Scientist: A tryptophan in a surface loop marks this site on a LIM zinc-binding domain-containing protein. The target sequence, possibly a single domain, is: MGLFSRKPSFCTICDKELTHKHKPKREWNIKGPLCGECHFEKQKEYYEGKVRQPCVECGKTQKITDLWEPRWQWDMEGLLCKPCFDKKEESHGKKKNFCSLCGGKMGLIRYNPKGKWKIDGQLCRKCWDEKKAELG

The starting 83-residue minibinder is: MSKYLEILQKAGVELEEKDGRVSFHDADTSKKGEYADRLLEYVTSPDEANAIVDDVEDNYPYTVGDMIYLKGLIELLIERIQQ

This is the structural model for those sequences.
Amino acid sequence: MGLFSRKPSFCTICDKELTHKHKPKREWNIKGPLCGECHFEKQKEYYEGKVRQPCVECGKTQKITDLWEPRWQWDMEGLLCKPCFDKKEESHGKKKNFCSLCGGKMGLIRYNPKGKWKIDGQLCRKCWDEKKAELG
Amino acid sequence: MSKYLEILQKAGVELEEKDGRVSFHDADTSKKGEYADRLLEYVTSPDEANAIVDDVEDNYPYTVGDMIYLKGLIELLIERIQQ
Repeated sequence: MGLFSRKPSFCTICDKELTHKHKPKREWNIKGPLCGECHFEKQKEYYEGKVRQPCVECGKTQKITDLWEPRWQWDMEGLLCKPCFDKKEESHGKKKNFCSLCGGKMGLIRYNPKGKWKIDGQLCRKCWDEKKAELG
Repeated sequence: MSKYLEILQKAGVELEEKDGRVSFHDADTSKKGEYADRLLEYVTSPDEANAIVDDVEDNYPYTVGDMIYLKGLIELLIERIQQ
């Protein structure tokens, strides 16, 4: 039981035993984790072969090293120019900036719902207080 | 600023954290060796070194160029930790 539940992990490319797993990008078509060195070499190969690339959102072409990596939560393939990245980042932060119940904009002070309330996200003071009174 | 970015700054790595973003200022990469040597005072294992990359990768917006720079620096640091 114990030995089989504690299998070592190995780099998919070089077979080195891993202390830290690096996840390949989907477009690399590598099934399994990589060591830091192999991941970095694949990253260099991927970007060096693409001197200039279009932004995946607006199509504007610029030097690939100036493009922004999408956050993993956005589930996007490709890279973004700064304006498009900033727009996605604002939208990402907007989800955190609005009350999950009333949709009202929140400032820096936000309230976390209690676990038993089964509410995703954060709440404004008013909605938090109302849920507290309703559900304890 | 994260404790991991503070480690980089203590070693003299030229970086900027502004508007939630991290960028590195060593365009010709001539200082990586110096920074890796200085980082040895603060980072003694590959796991600690990789944590710096993970922190930036997980918590900060970055350009491809900035991440390639950081990963290259940390790879060199790991080599020096391991001799």

How do they meet?

Colleague: Every structure and binding effect here is predicted by computation rather than measured. The tryptophan, target W68, lies against binder R21, P61 and T63. Binder Y62, V64 and G65 form backbone-to-backbone hydrogen bonds with target E69, L67 and T65. Each variant is made from and compared with the reference, the best design so far.

Scientist: What does K32I do in the binder's second helix?

Colleague: It brings a large predicted gain and becomes the reference. Lysine has no lasting target contact, whereas isoleucine rests against target F40, plausibly a good nonpolar match for the ring. The binder also shifts, bringing its V64, L76 and E79 against target I64, G36 and H20, respectively, so the benefit may extend beyond one contact.

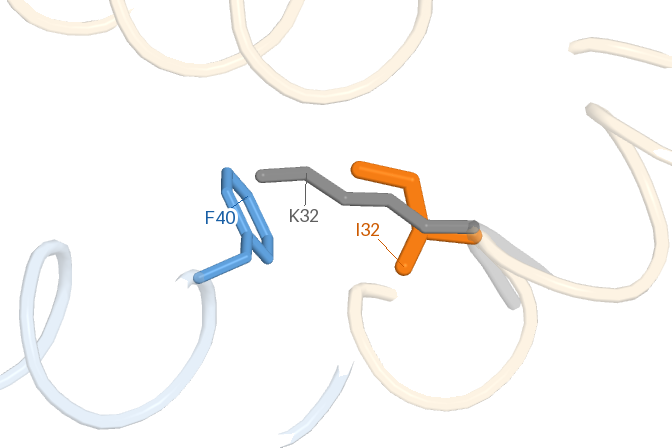
K32I near target F40, with the old binder laid onto the new pose, the old side chain gray, the new one orange and target residues blue. Throughout, dashed lines are the polar contacts of just the one model drawn; the description keeps to bonds found in a majority of the models.

Scientist: And I32T at the same position?

Colleague: The predicted effect is neutral, so I32 stays. Threonine also meets target F40, suggesting that a smaller branched side chain can serve. Elsewhere, binder Y69 reaches target K44 while binder T29 leaves F40.

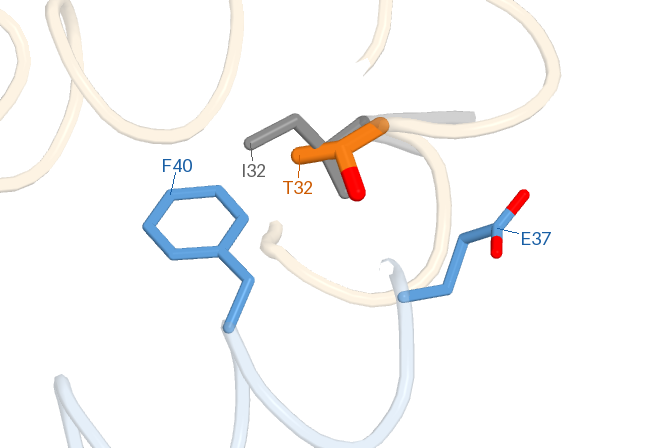
I32T beside target E37 and F40.

Scientist: What about Y69F, in the binder's fourth helix?

Colleague: It is predicted to boost binding and is carried forward with I32. Both rings lie against target F40, so the contacts alone don't explain the gain. Removing the hydroxyl may spare a polar group an unfavorable, partly buried setting.

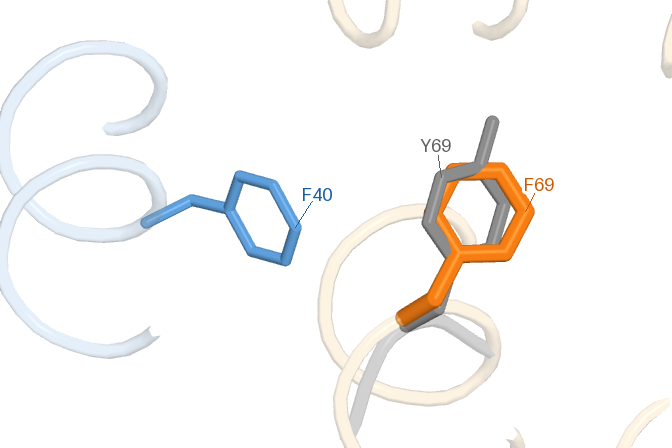
Y69F beside target F40.

Scientist: How does R21L fare, on the binder's second strand?

Colleague: Predicted binding is about the same, and R21 remains. Arginine touches target W68 and F85 and forms a salt bridge with D86, but sits near the target's positive K82. Leucine keeps only F85, and binder T63 loses contact with target D66 and L67. Relief from charge repulsion may offset those losses.

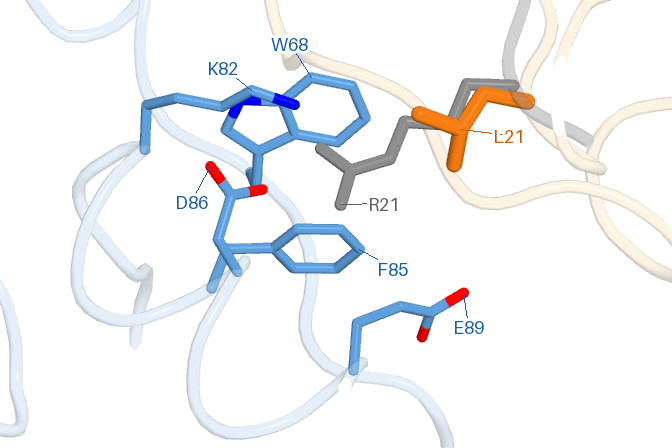
R21L among target W68, K82, F85, D86 and E89.

Scientist: What happens with E79H, late in the binder's fourth helix?

Colleague: The predicted effect is negative. Glutamate lies against target H20 and hydrogen-bonds to target H22, while histidine retains only the H20 contact. A new contact between binder Q83 and target T19 apparently fails to compensate.

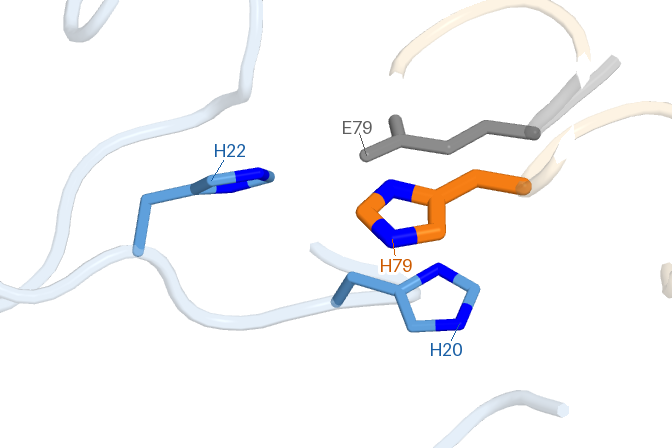
E79H beside target H20 and H22.

Scientist: And T29S, in a binder loop?

Colleague: There is no appreciable predicted change. Serine contacts target F40 and K44 just as threonine does, so the extra methyl group seems dispensable. The reference keeps T29.

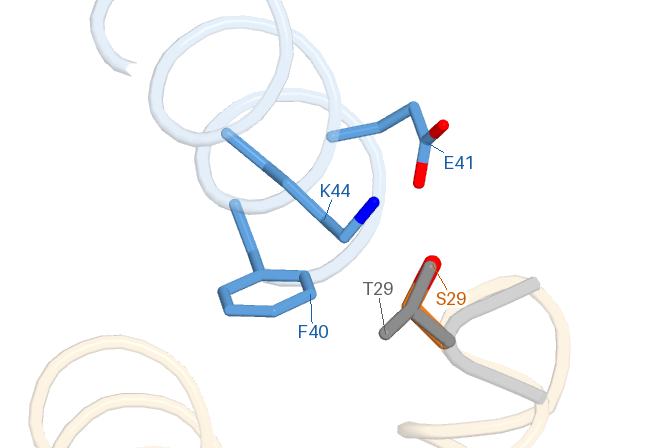
T29S near target F40, E41 and K44.

Scientist: What does Y62F do, in the loop before the binder's fourth helix?

Colleague: Predicted binding holds level, and Y62 stays. Either residue rests against target E69 and shares a backbone hydrogen bond with it. That bond needs no side-chain hydroxyl, which may explain the tolerance.

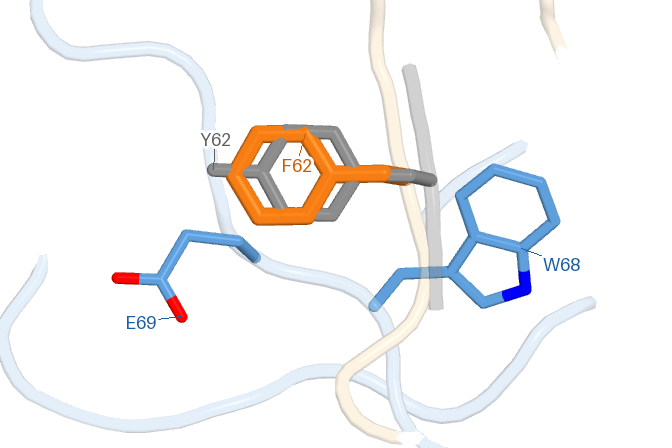
Y62F beside target W68 and E69.

Scientist: Back at binder position 79, what about E79L?

Colleague: That mutation is predicted to diminish binding. Leucine still touches target H20, but its hydrocarbon side chain cannot hydrogen-bond to target H22. Binder T63 also loses contact with target L67. As with histidine, touching H20 seems insufficient to replace glutamate.

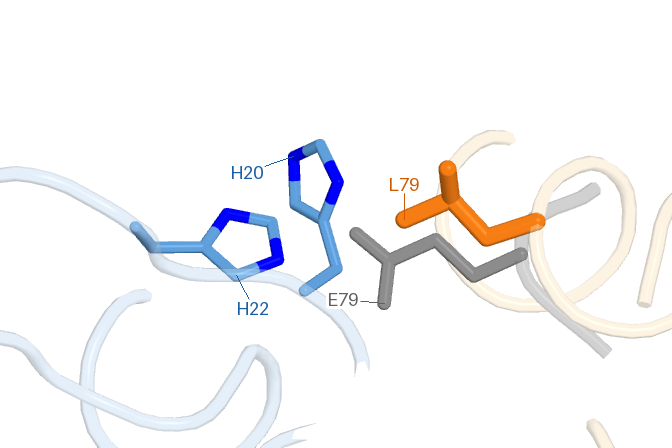
E79L beside target H20 and H22.

Scientist: How about Q9N, in the binder's first helix?

Colleague: Its predicted effect is neutral, and it isn't kept. Neither amide makes a persistent target contact, so shortening the side chain probably leaves the interface alone.

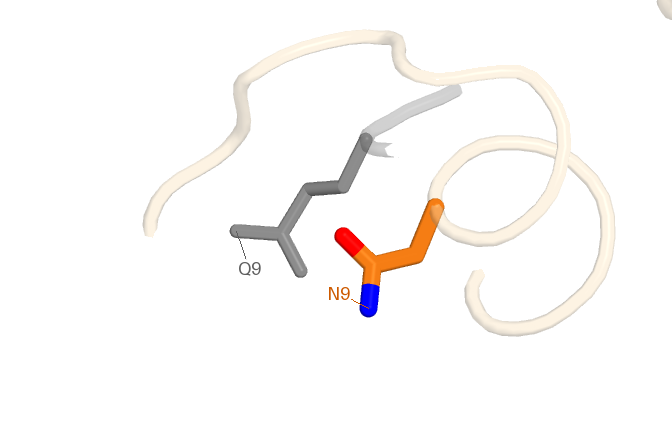
Q9N, with no target residue close enough to draw.

Scientist: What comes of V64A, at the start of the binder's fourth helix?

Colleague: A predicted loss. Valine nestles against target I64 and L79. Alanine keeps the I64 contact and the backbone hydrogen bond with target L67, but no longer reaches L79. This nonpolar patch appears to need more bulk than one methyl group supplies.

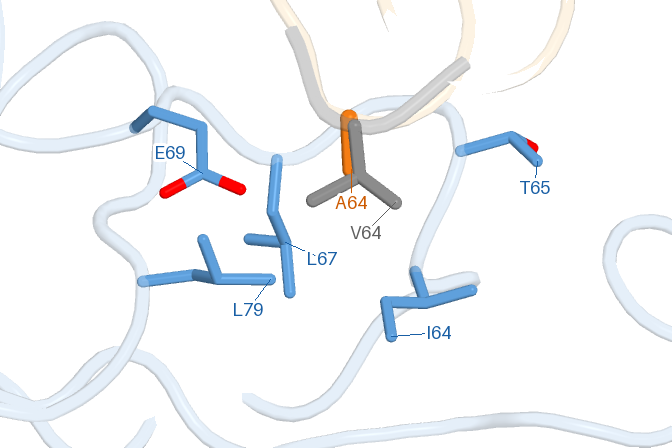
V64A among target I64, T65, L67, E69 and L79.

Scientist: And L76G, further along that helix?

Colleague: The predicted effect is strongly negative. Leucine covers target G36, whose lack of a side chain allows a close approach. Glycine in the binder gives up that contact, and the hydrogen bond from binder Q83 to target T19 disappears too. Glycine's flexibility may also destabilize the helix.

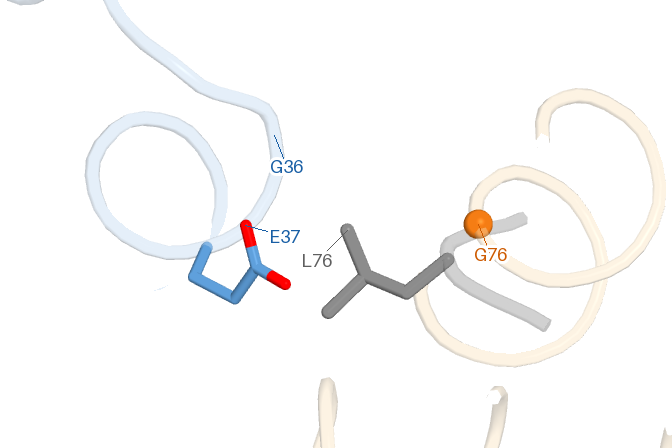
L76G near target G36 and E37.

Scientist: What does Q82E do at that helix's end?

Colleague: It leaves predicted binding essentially unchanged, so the reference stands. Neither residue consistently engages the target, and the added charge seems to have no partner there.

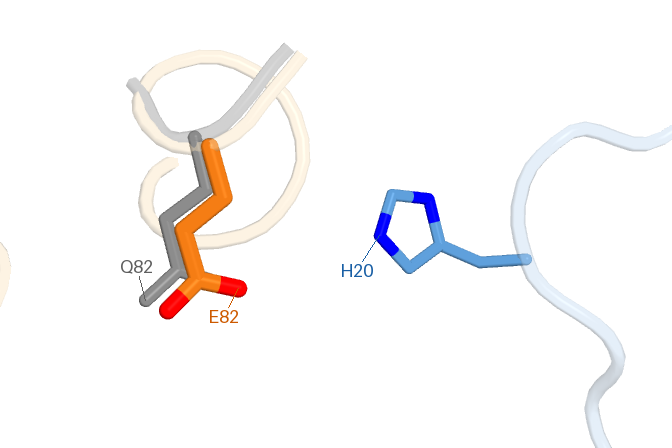
Q82E shown with target H20.

Scientist: How does the binder respond to E79Q?

Colleague: With a large predicted loss. Glutamine keeps a hydrogen bond to target H22 and adds one to the backbone of target K23, but leaves H20. Elsewhere, binder I32 and G33 gain contacts with target E37, and binder D37 bonds to H20. Meanwhile, binder R80 loses its salt bridge to E37, and binder T29 and T63 part from target K44 and D66. A bond to H22 is evidently not enough. Since histidine, leucine and glutamine all fall short, glutamate's charge and shape together may hold the favored arrangement.

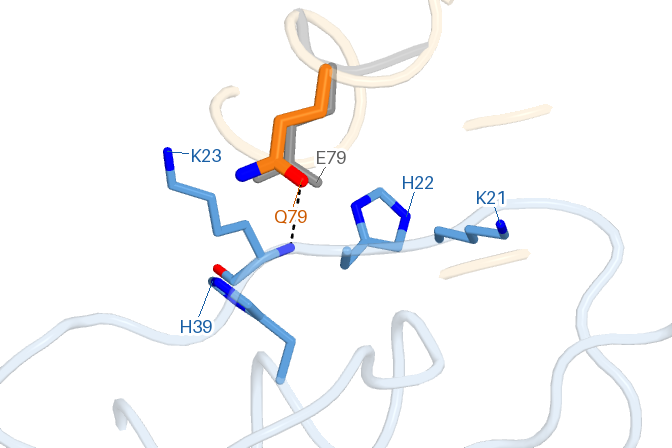
E79Q near target K21, H22, K23 and H39, with the old binder laid onto the new pose.

Scientist: What about T63Y, just before the binder's fourth helix?

Colleague: It is predicted to diminish binding sharply. Threonine hydrogen-bonds to the backbone of target T65 and fits against D66, L67 and W68. Tyrosine keeps only the D66 and W68 contacts. Binder R21 also leaves target W68 and F85, though it gains a salt bridge to E89. The long ring probably cannot place its hydroxyl where threonine does.

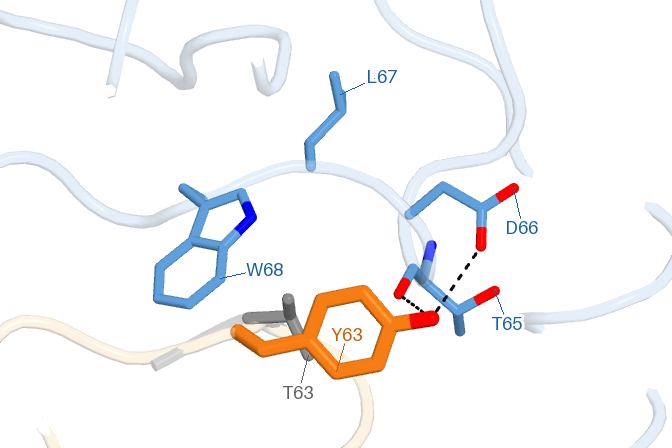
T63Y beside target T65, D66, L67 and W68.

Scientist: And E14K, a charge reversal in a binder loop?

Colleague: Neither a gain nor a loss is predicted, and E14 stays. Both side chains lack a stable target contact, which is probably why the charge matters little.

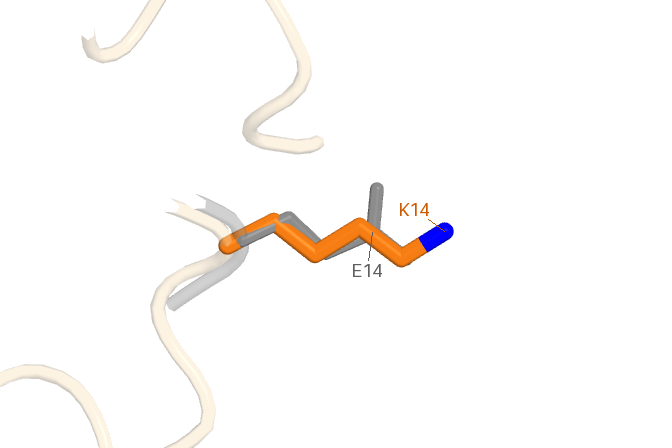
E14K, with no target residue near enough to show.

Scientist: What follows from F69A, in the binder's fourth helix?

Colleague: The predicted effect is negative. Phenylalanine sits against target F40, which alanine only grazes. Binder R21 also loses its contacts with target F85 and D86 while moving away from K82, and binder D19 and Q83 pick up target K82 and H20. Taken with the tyrosine comparison, this suggests that a large, wholly nonpolar ring suits the position.

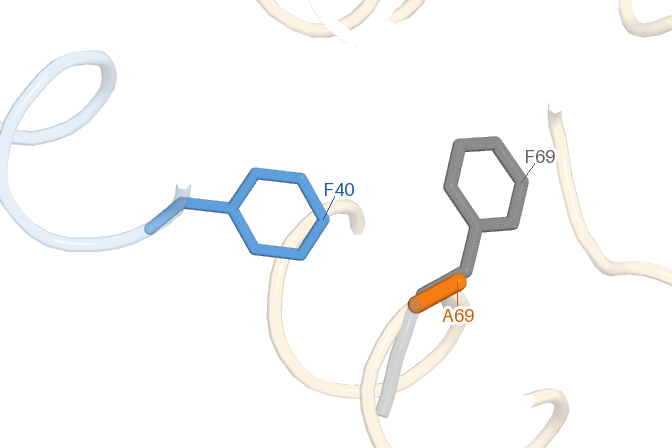
F69A beside target F40, with the old binder laid onto the new pose.

Scientist: How does H25S fare, in a binder loop?

Colleague: It is neutral in the predictions and isn't adopted. Neither histidine nor serine settles against the target, so the ring seems unnecessary for the interface.

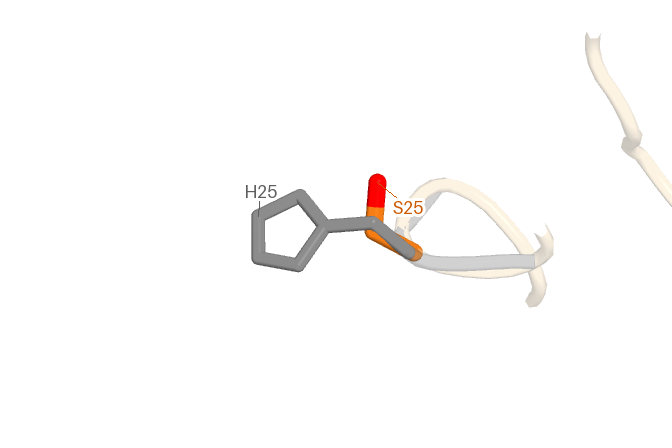
H25S, with no target residue within drawing range.

Scientist: What about T29A in the binder?

Colleague: Predicted binding stays about level, and T29 is retained. Alanine still meets target F40 and K44. Threonine, serine and alanine all serve, suggesting that a small side chain suffices, with or without a hydroxyl.

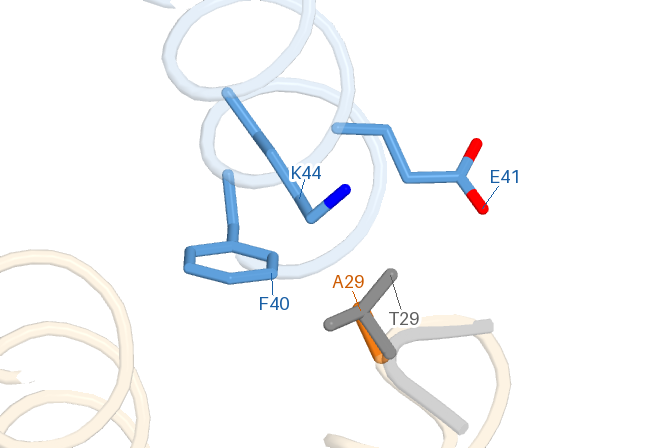
T29A near target F40, E41 and K44.

Scientist: And P61G, in the loop after the binder's third helix?

Colleague: The predicted effect is positive, and this variant becomes the reference. Proline presses against target W68, R71 and F85, which glycine merely brushes. However, the backbones of binder G20 and D58 gain hydrogen bonds to target R71 and W72, respectively, and binder R21 adds a salt bridge to target E89. Removing the rigid ring may let the surrounding chain settle into polar contacts that outweigh the lost packing.

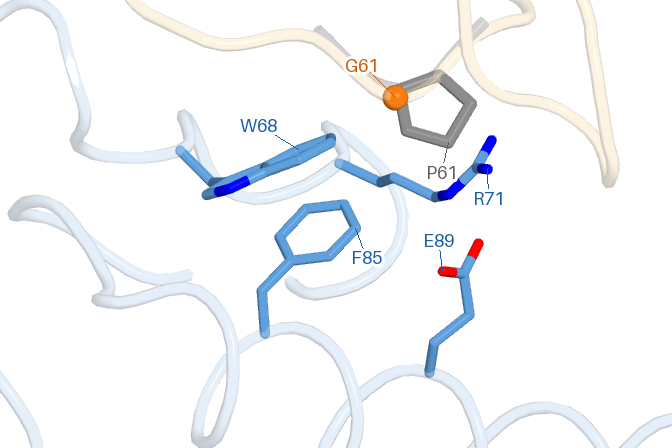
P61G among target W68, R71, F85 and E89.

Scientist: Which design is best overall?

Colleague: The one carrying K32I/P61G/Y69F, with a large predicted gain over the start and a confidently modelled interface. Its sequence is: MSKYLEILQKAGVELEEKDGRVSFHDADTSKIGEYADRLLEYVTSPDEANAIVDDVEDNYGYTVGDMIFLKGLIELLIERIQQ

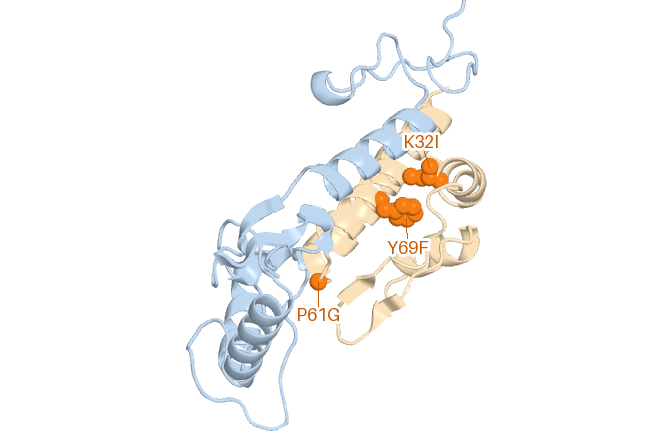
The whole final complex, with the target pale blue, the binder pale orange and the side chains changed by K32I/P61G/Y69F as orange spheres.

Scientist: So what does this target want from a binder?

Colleague: The predictions favor nonpolar cover for target F40. At binder position 32, isoleucine or threonine does better than lysine, and at 69, phenylalanine does better than tyrosine or alanine. They also favor keeping the bulk of binder V64 against target I64 and L79, and of binder L76 over target G36.

Along the target's W68 loop, the favored design pairs backbones through binder Y62, V64 and G65, with compact T63 adding a hydrogen bond and glycine preferred to proline at 61. Beside target H20 and H22, glutamate is favored at binder position 79. Binder R21 and R80 supply salt bridges, although leucine does about as well at 21 while proline occupies 61.

Binder position 29 accepts small residues, 62 accepts phenylalanine, and 9, 14, 25 and 82 tolerate the mutations tried. The predictions argue against trimming the binder's side chains at 64, 69 or 76, putting a bulky ring at 63, or replacing glutamate at 79, even with the similar-looking glutamine.